Nanobody substitutions against a HicB family antitoxin

The target is a bacterial type II toxin-antitoxin system HicB family antitoxin: MLEPDRYTYHVKWSEEDEEYVALCAKFPSLSWLDESPEVALHGIRRLVADVVADLEANDEVIPKPIAVR

The starting nanobody, numbered sequentially along its chain, is: QVQLVESGGGLVQAGGSLRLSCAASGSTGNFYRMGWYRQAPGKERELVAAITDDGRIKYADSVKGRFTISRDNAKNTVYLQMNSLKPEDTAVYYCNFRQRVWDRLSFTYEKYWGKGTPVTVSS

Structure prediction before any mutation:
């Protein structure tokens, strides 16, 4: 079972959104915005976990959490 | 399509109070952030107050202790109670709602703005 903590995340300030944006390298279309960088990080980790669970339930390919070139 | 309708603006004497309301129509989801911004002539738009769907609140320093933001999630409505108004609070006030839109494997963010409600505080 894949753990959301094994993916690479980063959090940055968005001037356009005036919020922090948390992103996941292996899920580039997902993001989580919040005024708190800690809440943004928690949000993207939860979102990725939900997406992975959905992919598993539908027998779809799940991106690997370990960085591979 | 989401439309934001503001109300409650007007002319008031310094020291007075106003209550602004902003309701969303056409929405099928939750707004994770509702807020109020204001813009005085010749100045940049500034955040006045914001409230998240989990109840976290932020105020501009200039309004702390005088303004109170609240929201009613069932009505998709945000409120701004403005007390002890000062002439420097004179501006057009805009509500801003932010929504997460999920498309199964991706999220996008939608931002909605009201058309603005003028507030004038006379001395």
């Amino acid at each position: 079972m894949l753990e959301p903590d094994r993916y690479t995340y980063h959090v940055k300030w968005s001037e356009e959104d005036e919020e922090y944006v948390a992103l996941c390298a292996k899920f580039p279309s997902l993001s989580w915005l919040d005024e708190s960088p800690e809440v943004a990080l928690h949000g993207i980790r939860r979102l990725v976990a939900d997406v992975v669970a959905d992919l598993e339930a539908n027998d779809e390919v799940i991106p690997k959490p370990i960085a591979v070139r | 399509q989401v439309q934001l309708v503001e109300s409650g603006g007007g002319l008031v004497q310094a020291g007075g109070s106003l209550r602004l309301s902003c309701a969303a129509s056409g929405s099928t989801g939750n707004f994770y952030r509702m807020g109020w911004y204001r813009q005085a002539p010749g100045k940049e738009r500034e955040l006045v107050a914001a409230i998240t769907d989990d109840g976290r609140i932020k105020y501009a320093d200039s309004v702390k202790g005088r303004f109170t933001i609240s929201r009613d999630n069932a009505k998709n409505t945000v409120y701004l109670q403005m007390n002890s108004l000062k002439p420097e609070d004179t501006a057009v006030y805009y509500c801003n709602f932010r929504q997460r839109v999920w498309d199964r494997l991706s999220f996008t963010y939608e931002k909605y703005w009201g058309k603005g409600t003028p507030v004038t505080v006379s001395s």

Every structure and binding effect described here is computed, not measured.

1. What happens when the binder takes R56->H in CDR2, with R100->T and F107->V in CDR3? Result: Predicted affinity decreases. Neither the starting design nor the variant has a reliable placement on the target, so contacts cannot explain the difference. Positive charge and an aromatic ring are lost together, and no single substitution can be blamed.

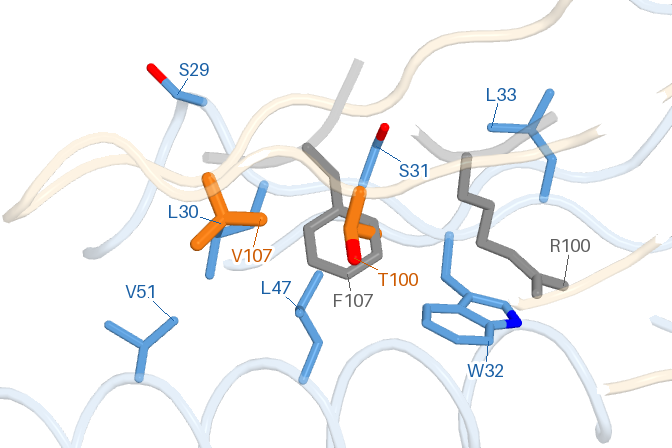
Binder F107->V and R100->T near target S31, W32 and L33, with old side chains in gray, new ones in orange and target residues in blue, as in all the close-ups. Here and below, any dashes link polar atoms that lie close in one sampled model; the text follows the consensus of the predictions, so the two can differ.

2. How does the binder fare with R56->N in CDR2, plus R100->S and R104->H in CDR3? Result: The combination is predicted to be damaging. Its position on the target remains uncertain. Each substitution gives up an arginine, which may be costly against a target rich in aspartate and glutamate.

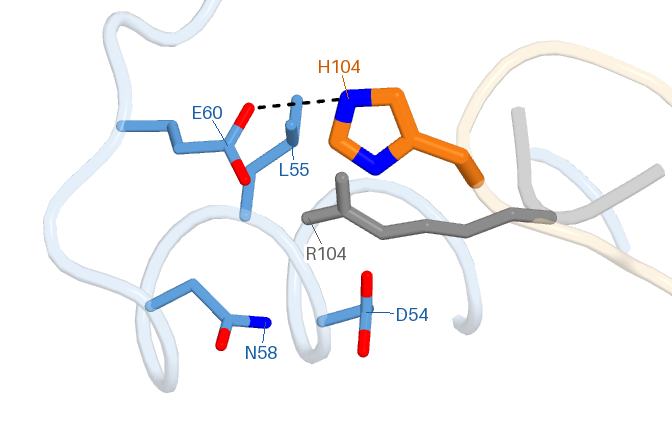
Binder R104->H near target D54, L55, N58 and E60.

3. What does T108->D do in the binder's CDR3? Result: It is predicted to be tolerated. A small polar side chain becomes acidic, but with no settled pose before or after, this says little about what an interface would need here. The starting design is kept.

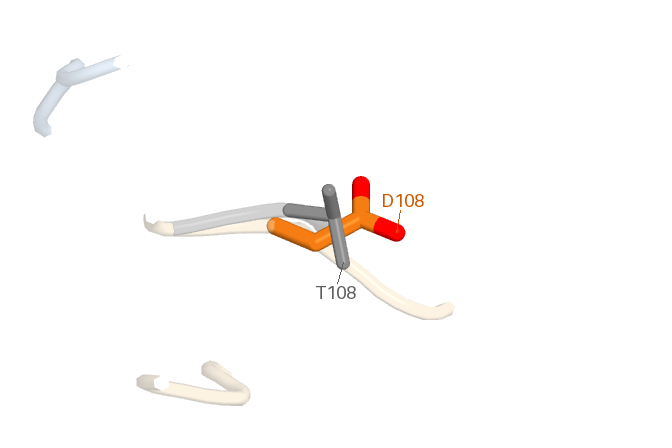
Binder T108->D, with no target residue near enough to draw.

4. What follows from R33->L in the binder's CDR1, with F107->Y and Y109->G in CDR3? Result: This variant is less likely to bind, by the model. It loses a charge, gains a hydroxyl and trades a ring for flexible glycine. There are no dependable contacts to show which change matters.

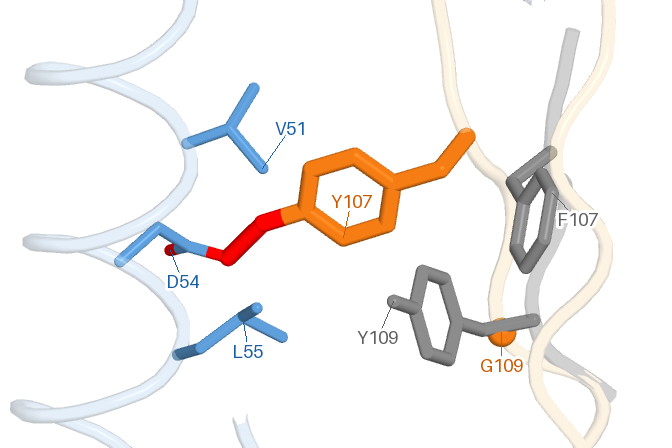
Binder F107->Y and Y109->G near target V51, D54 and L55, with the old binder overlaid on the new pose.

5. Does K58->H in the binder's CDR2 make a difference? Result: Predicted affinity is essentially unchanged. Histidine is shorter than lysine and mostly uncharged, but neither version docks convincingly, and the substitution is not carried forward.

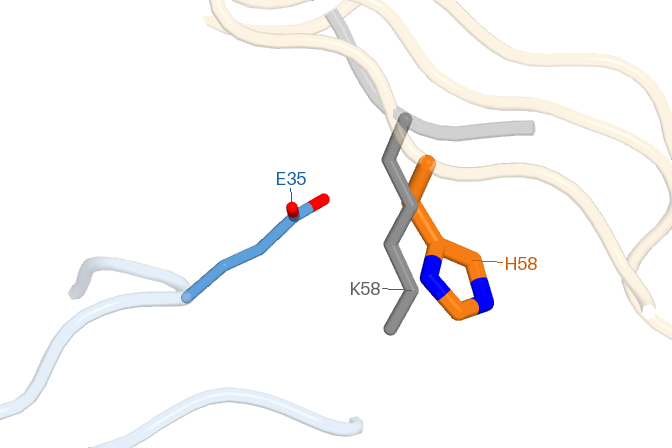
Binder K58->H near target E35.

6. What is the effect of R33->N in the binder's CDR1, with R104->H and Y109->P in CDR3? Result: Together they are expected to reduce affinity. Arginines are lost and proline constrains the loop backbone. Either could matter, but the pose is still too uncertain to say.

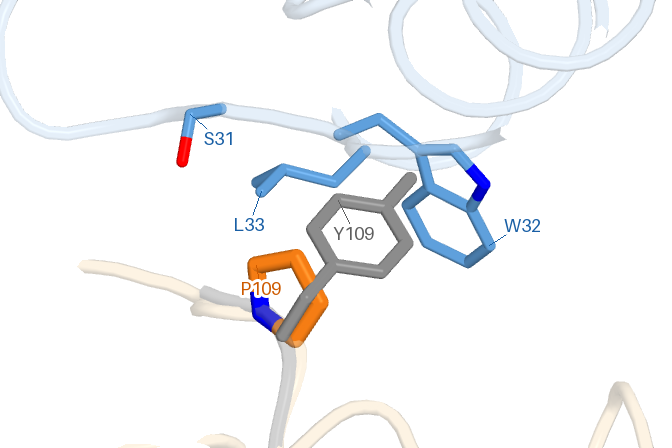
Binder Y109->P near target S31, W32 and L33, with the old binder overlaid on the new pose.

7. How does R100->M fare alone in the binder's CDR3? Result: Predicted affinity decreases. Methionine keeps a long, flexible side chain but drops the charge. Weaker attraction to the acidic target is a plausible reason, though no reliable contacts confirm it.

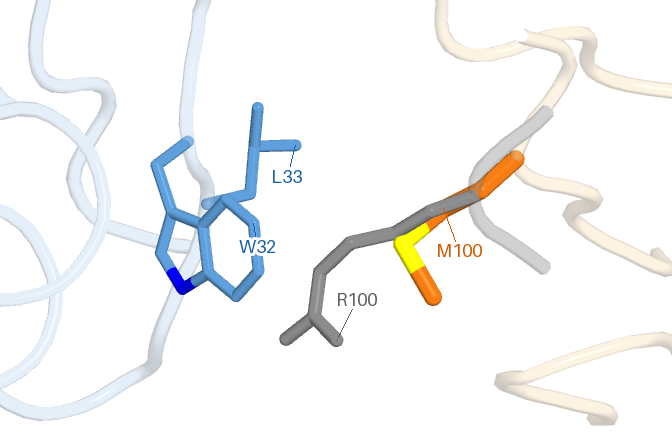
Binder R100->M near target W32 and L33.

8. What about N30->D in the binder's CDR1? Result: The model treats it as roughly neutral. The side chain keeps its size and gains a negative charge, and the binder still finds no definite position. The starting design remains the best design so far.

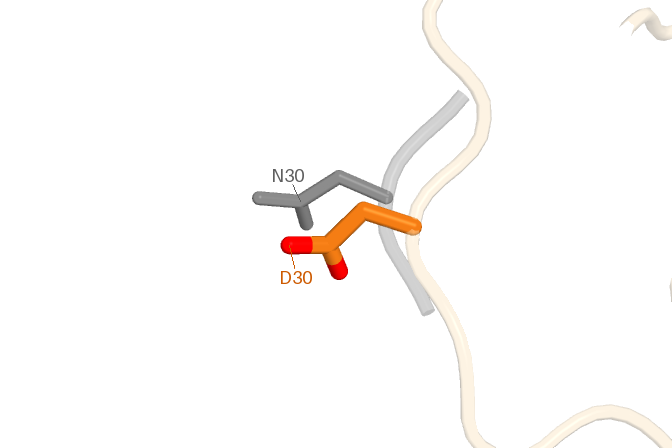
Binder N30->D, with no target residue within drawing range.

9. What comes of K58->R in the binder's CDR2, with Y109->I and K111->R in CDR3? Result: The modelled interface improves. A credible pose appears where there was none. Binder R58 hydrogen-bonds to the backbone of target E18 and rests against target E35, binder I109 packs against target L33, and binder R111 forms a salt bridge with target D17. Arginine reaches farther than lysine and offers more hydrogen-bond donors, which may suit this acidic surface, although the credit cannot be divided. All three substitutions are carried forward.

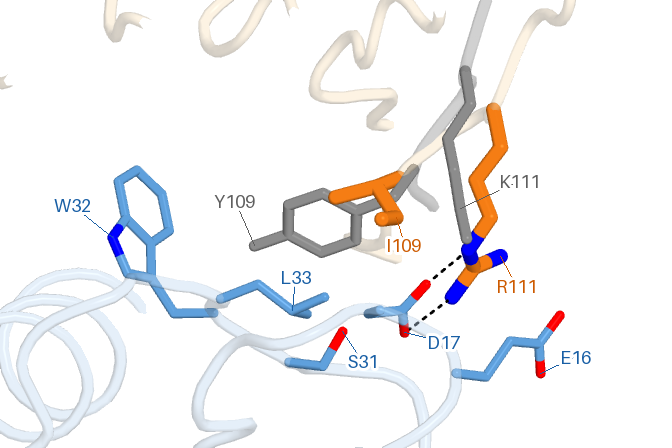
Binder Y109->I and K111->R near target E16, D17, W32 and L33.

10. What happens with R111->W in the binder's CDR3? Result: It is predicted to be severely damaging. The arginine pairs with target D17, whereas the tryptophan variant has no reliable pose. A bulky, neutral ring cannot form that salt bridge, which probably explains the loss.

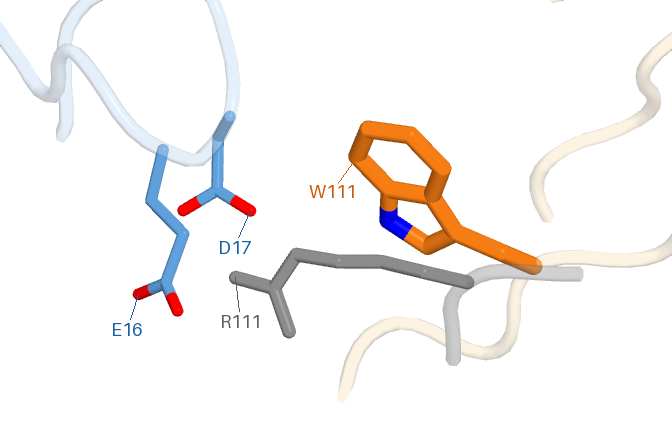
Binder R111->W near target E16 and D17.

11. What does I109->Y, a return to the binder's original CDR3 residue, do? Result: Predicted affinity increases. Isoleucine touches only target L33, while tyrosine lies against both L33 and W32, suggesting that a broad ring covers this hydrophobic strand better. Elsewhere, binder R104 gains packing against target D54, while binder R58 loses its packing on target E35 and binder R100 its packing on target W32. This becomes the best design so far. Only K58->R and K111->R now separate it from the start, so that pair is enough for the predicted gain.

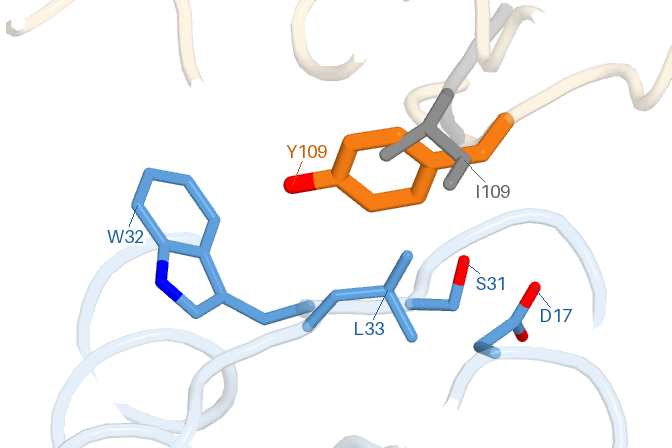
Binder I109->Y near target D17, S31, W32 and L33.

12. How does T108->D in the binder's CDR3 fare in this background? Result: Predicted affinity falls sharply. The threonine hydrogen-bonds to target S31, and with aspartate the pose is no longer dependable. Losing that bond or adding charge at the interface may be responsible. The same substitution looks harmless in variant 3, probably because there is no settled interface there to disrupt.

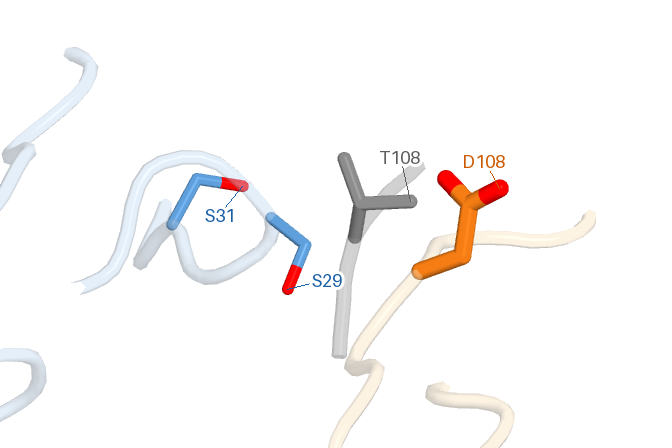
Binder T108->D near target S29 and S31.

13. What follows from R33->N in the binder's CDR1, with T108->Q and R111->N in CDR3? Result: The modelled interface deteriorates badly. Beforehand, binder R33 hydrogen-bonds to the backbone of target D17, binder T108 bonds to target S31, and binder R111 now packs and forms a salt bridge with target E16. The replacements are polar but uncharged, and the variant has no convincing pose. Their separate effects are unknown.

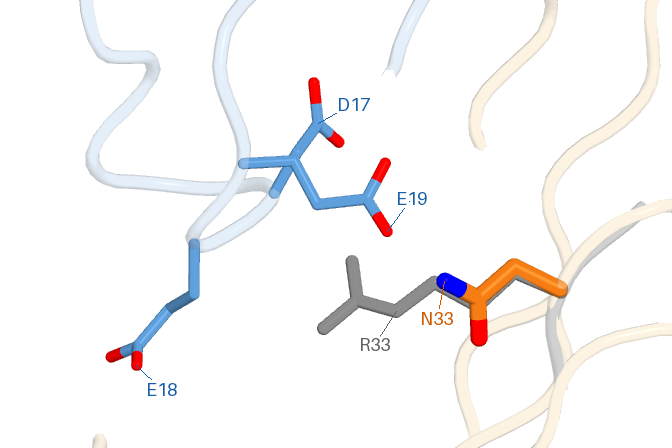
Binder R33->N near target D17, E18 and E19, with the variant overlaid on the earlier pose.

14. What is the effect of R111->T alone in the binder's CDR3? Result: The variant is far less likely to bind, by the model. Threonine is too short and neutral to replace the salt bridge with target E16, and the placement becomes uncertain. Since both a large and a small neutral residue fare poorly here, positive charge seems to be what counts.

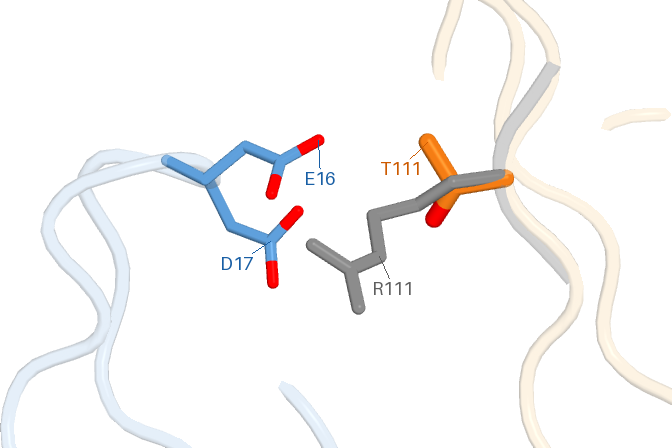
Binder R111->T near target E16 and D17, with the variant overlaid on the earlier pose.

15. What does R33->Y do in the binder's CDR1? Result: It is expected to reduce affinity greatly. The arginine hydrogen-bonds to the backbone of target D17, and the tyrosine variant has no settled position. Tyrosine can donate a hydrogen bond too, but its rigid, uncharged ring may be a poor match for this acidic turn.

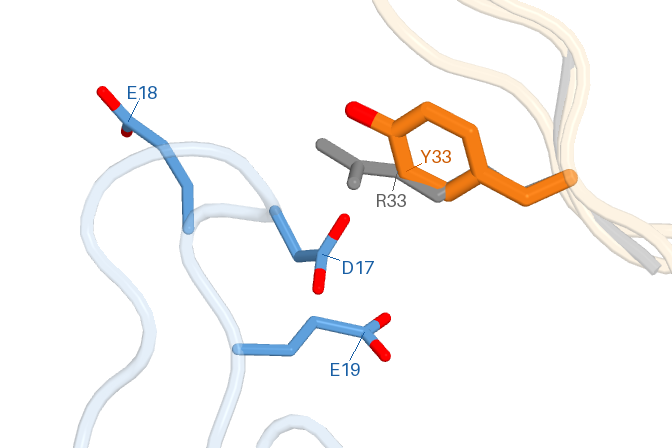
Binder R33->Y near target D17, E18 and E19, with the variant overlaid on the earlier pose.

16. How does the binder respond to R104->T in CDR3? Result: Predicted affinity decreases steeply. The arginine packs against D54 on the target's helix and forms salt bridges with target D54 and E60. Threonine has neither the reach nor the charge for these, which likely explains why no reliable pose remains.

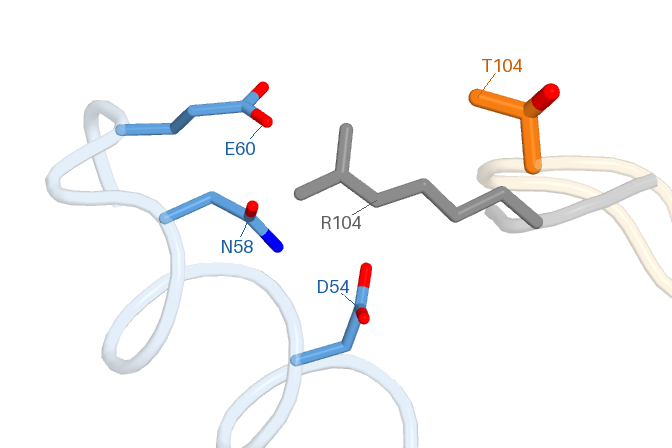
Binder R104->T near target D54, N58 and E60.

17. And what about R104->K at the same binder position? Result: This too is predicted to be highly damaging. The charge is retained, yet the pose that pairs arginine with target D54 and E60 is no longer well supported. Charge alone appears insufficient: arginine's wide, flat tip may span neighbouring carboxylates in a way that lysine's single amine cannot.

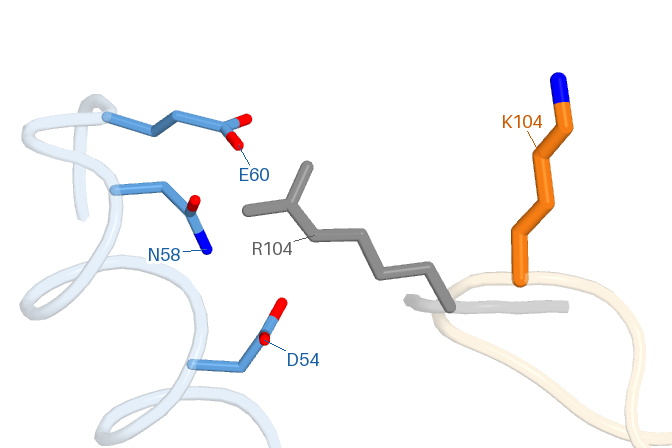
Binder R104->K near target D54, N58 and E60.

18. What comes of Y32->W in the binder's CDR1, with R104->F and S106->D in CDR3? Result: The modelled interface deteriorates severely. Beforehand, binder Y32 hydrogen-bonds to target E19 and packs against target E19 and L33, binder R104 bridges target D54 and E60, and binder S106 only grazes target S29 and L30. The variant does not dock convincingly. Given variants 16 and 17, losing R104 may be enough, so the other two substitutions cannot be judged.

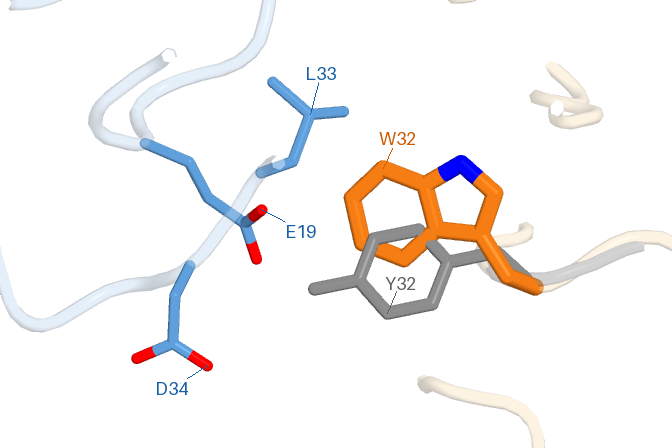
Binder Y32->W near target E19, L33 and D34, with the variant overlaid on the earlier pose.

19. What happens with Y32->D alone in the binder's CDR1? Result: It is predicted to be strongly advantageous. The tyrosine's hydrogen bond to target E19 and its packing on target E19 and L33 disappear, and the aspartate makes no lasting target contact. Meanwhile, the backbone of binder framework residue L47 gains a hydrogen bond to target E18, and binder R33 now forms a salt bridge with target E19. The aspartate's own contacts do not explain the gain, but removing the ring may let its neighbours settle closer. The substitution is kept.

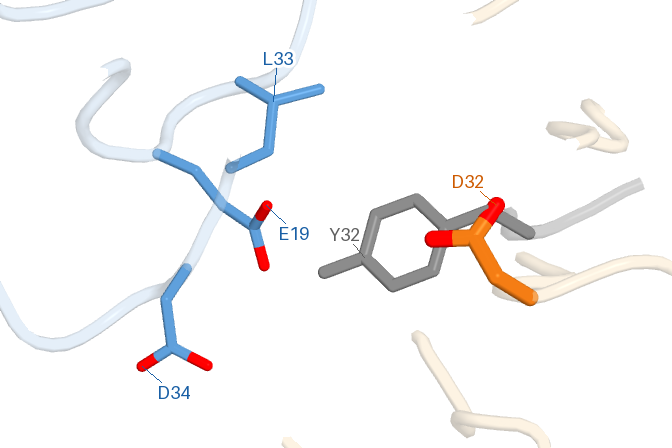
Binder Y32->D near target E19, L33 and D34.

The best design overall is variant 19, which carries Y32->D, K58->R and K111->R and is predicted to bind far better than the start, with a confidently modelled interface: QVQLVESGGGLVQAGGSLRLSCAASGSTGNFDRMGWYRQAPGKERELVAAITDDGRIRYADSVKGRFTISRDNAKNTVYLQMNSLKPEDTAVYYCNFRQRVWDRLSFTYERYWGKGTPVTVSS

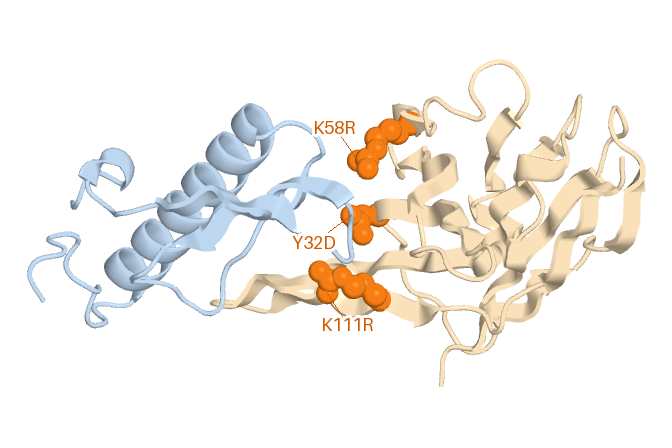
The final complex, with the target in pale blue, the binder in pale orange and side chains that differ from the start as orange spheres.

Against this target, the predictions favor arginines facing the acidic patches and hydrophobic side chains between them. At the target's E16 to E19 turn, binder R33, R98 and R111 form salt bridges, while R58 and framework residues Y37, L47 and W113 add hydrogen bonds. Binder R56 pairs with target D34 and E35, and binder R104 with target D54 and E60. For packing, binder F107 meets target W32 and L47, binder Y109 covers target W32 and L33, and binder L105 meets target L55. Backbone hydrogen bonds also tie binder F107 to target S29 and S31. Of these binder positions, only 33, 104, 109 and 111 are tested singly.

In the binder, the predictions favor keeping arginine at 33, 104 and 111, tyrosine over isoleucine at 109, threonine at 108, and aspartate over tyrosine at 32. The changes to avoid are neutral replacements for those arginines, even lysine at 104, and aspartate at 108.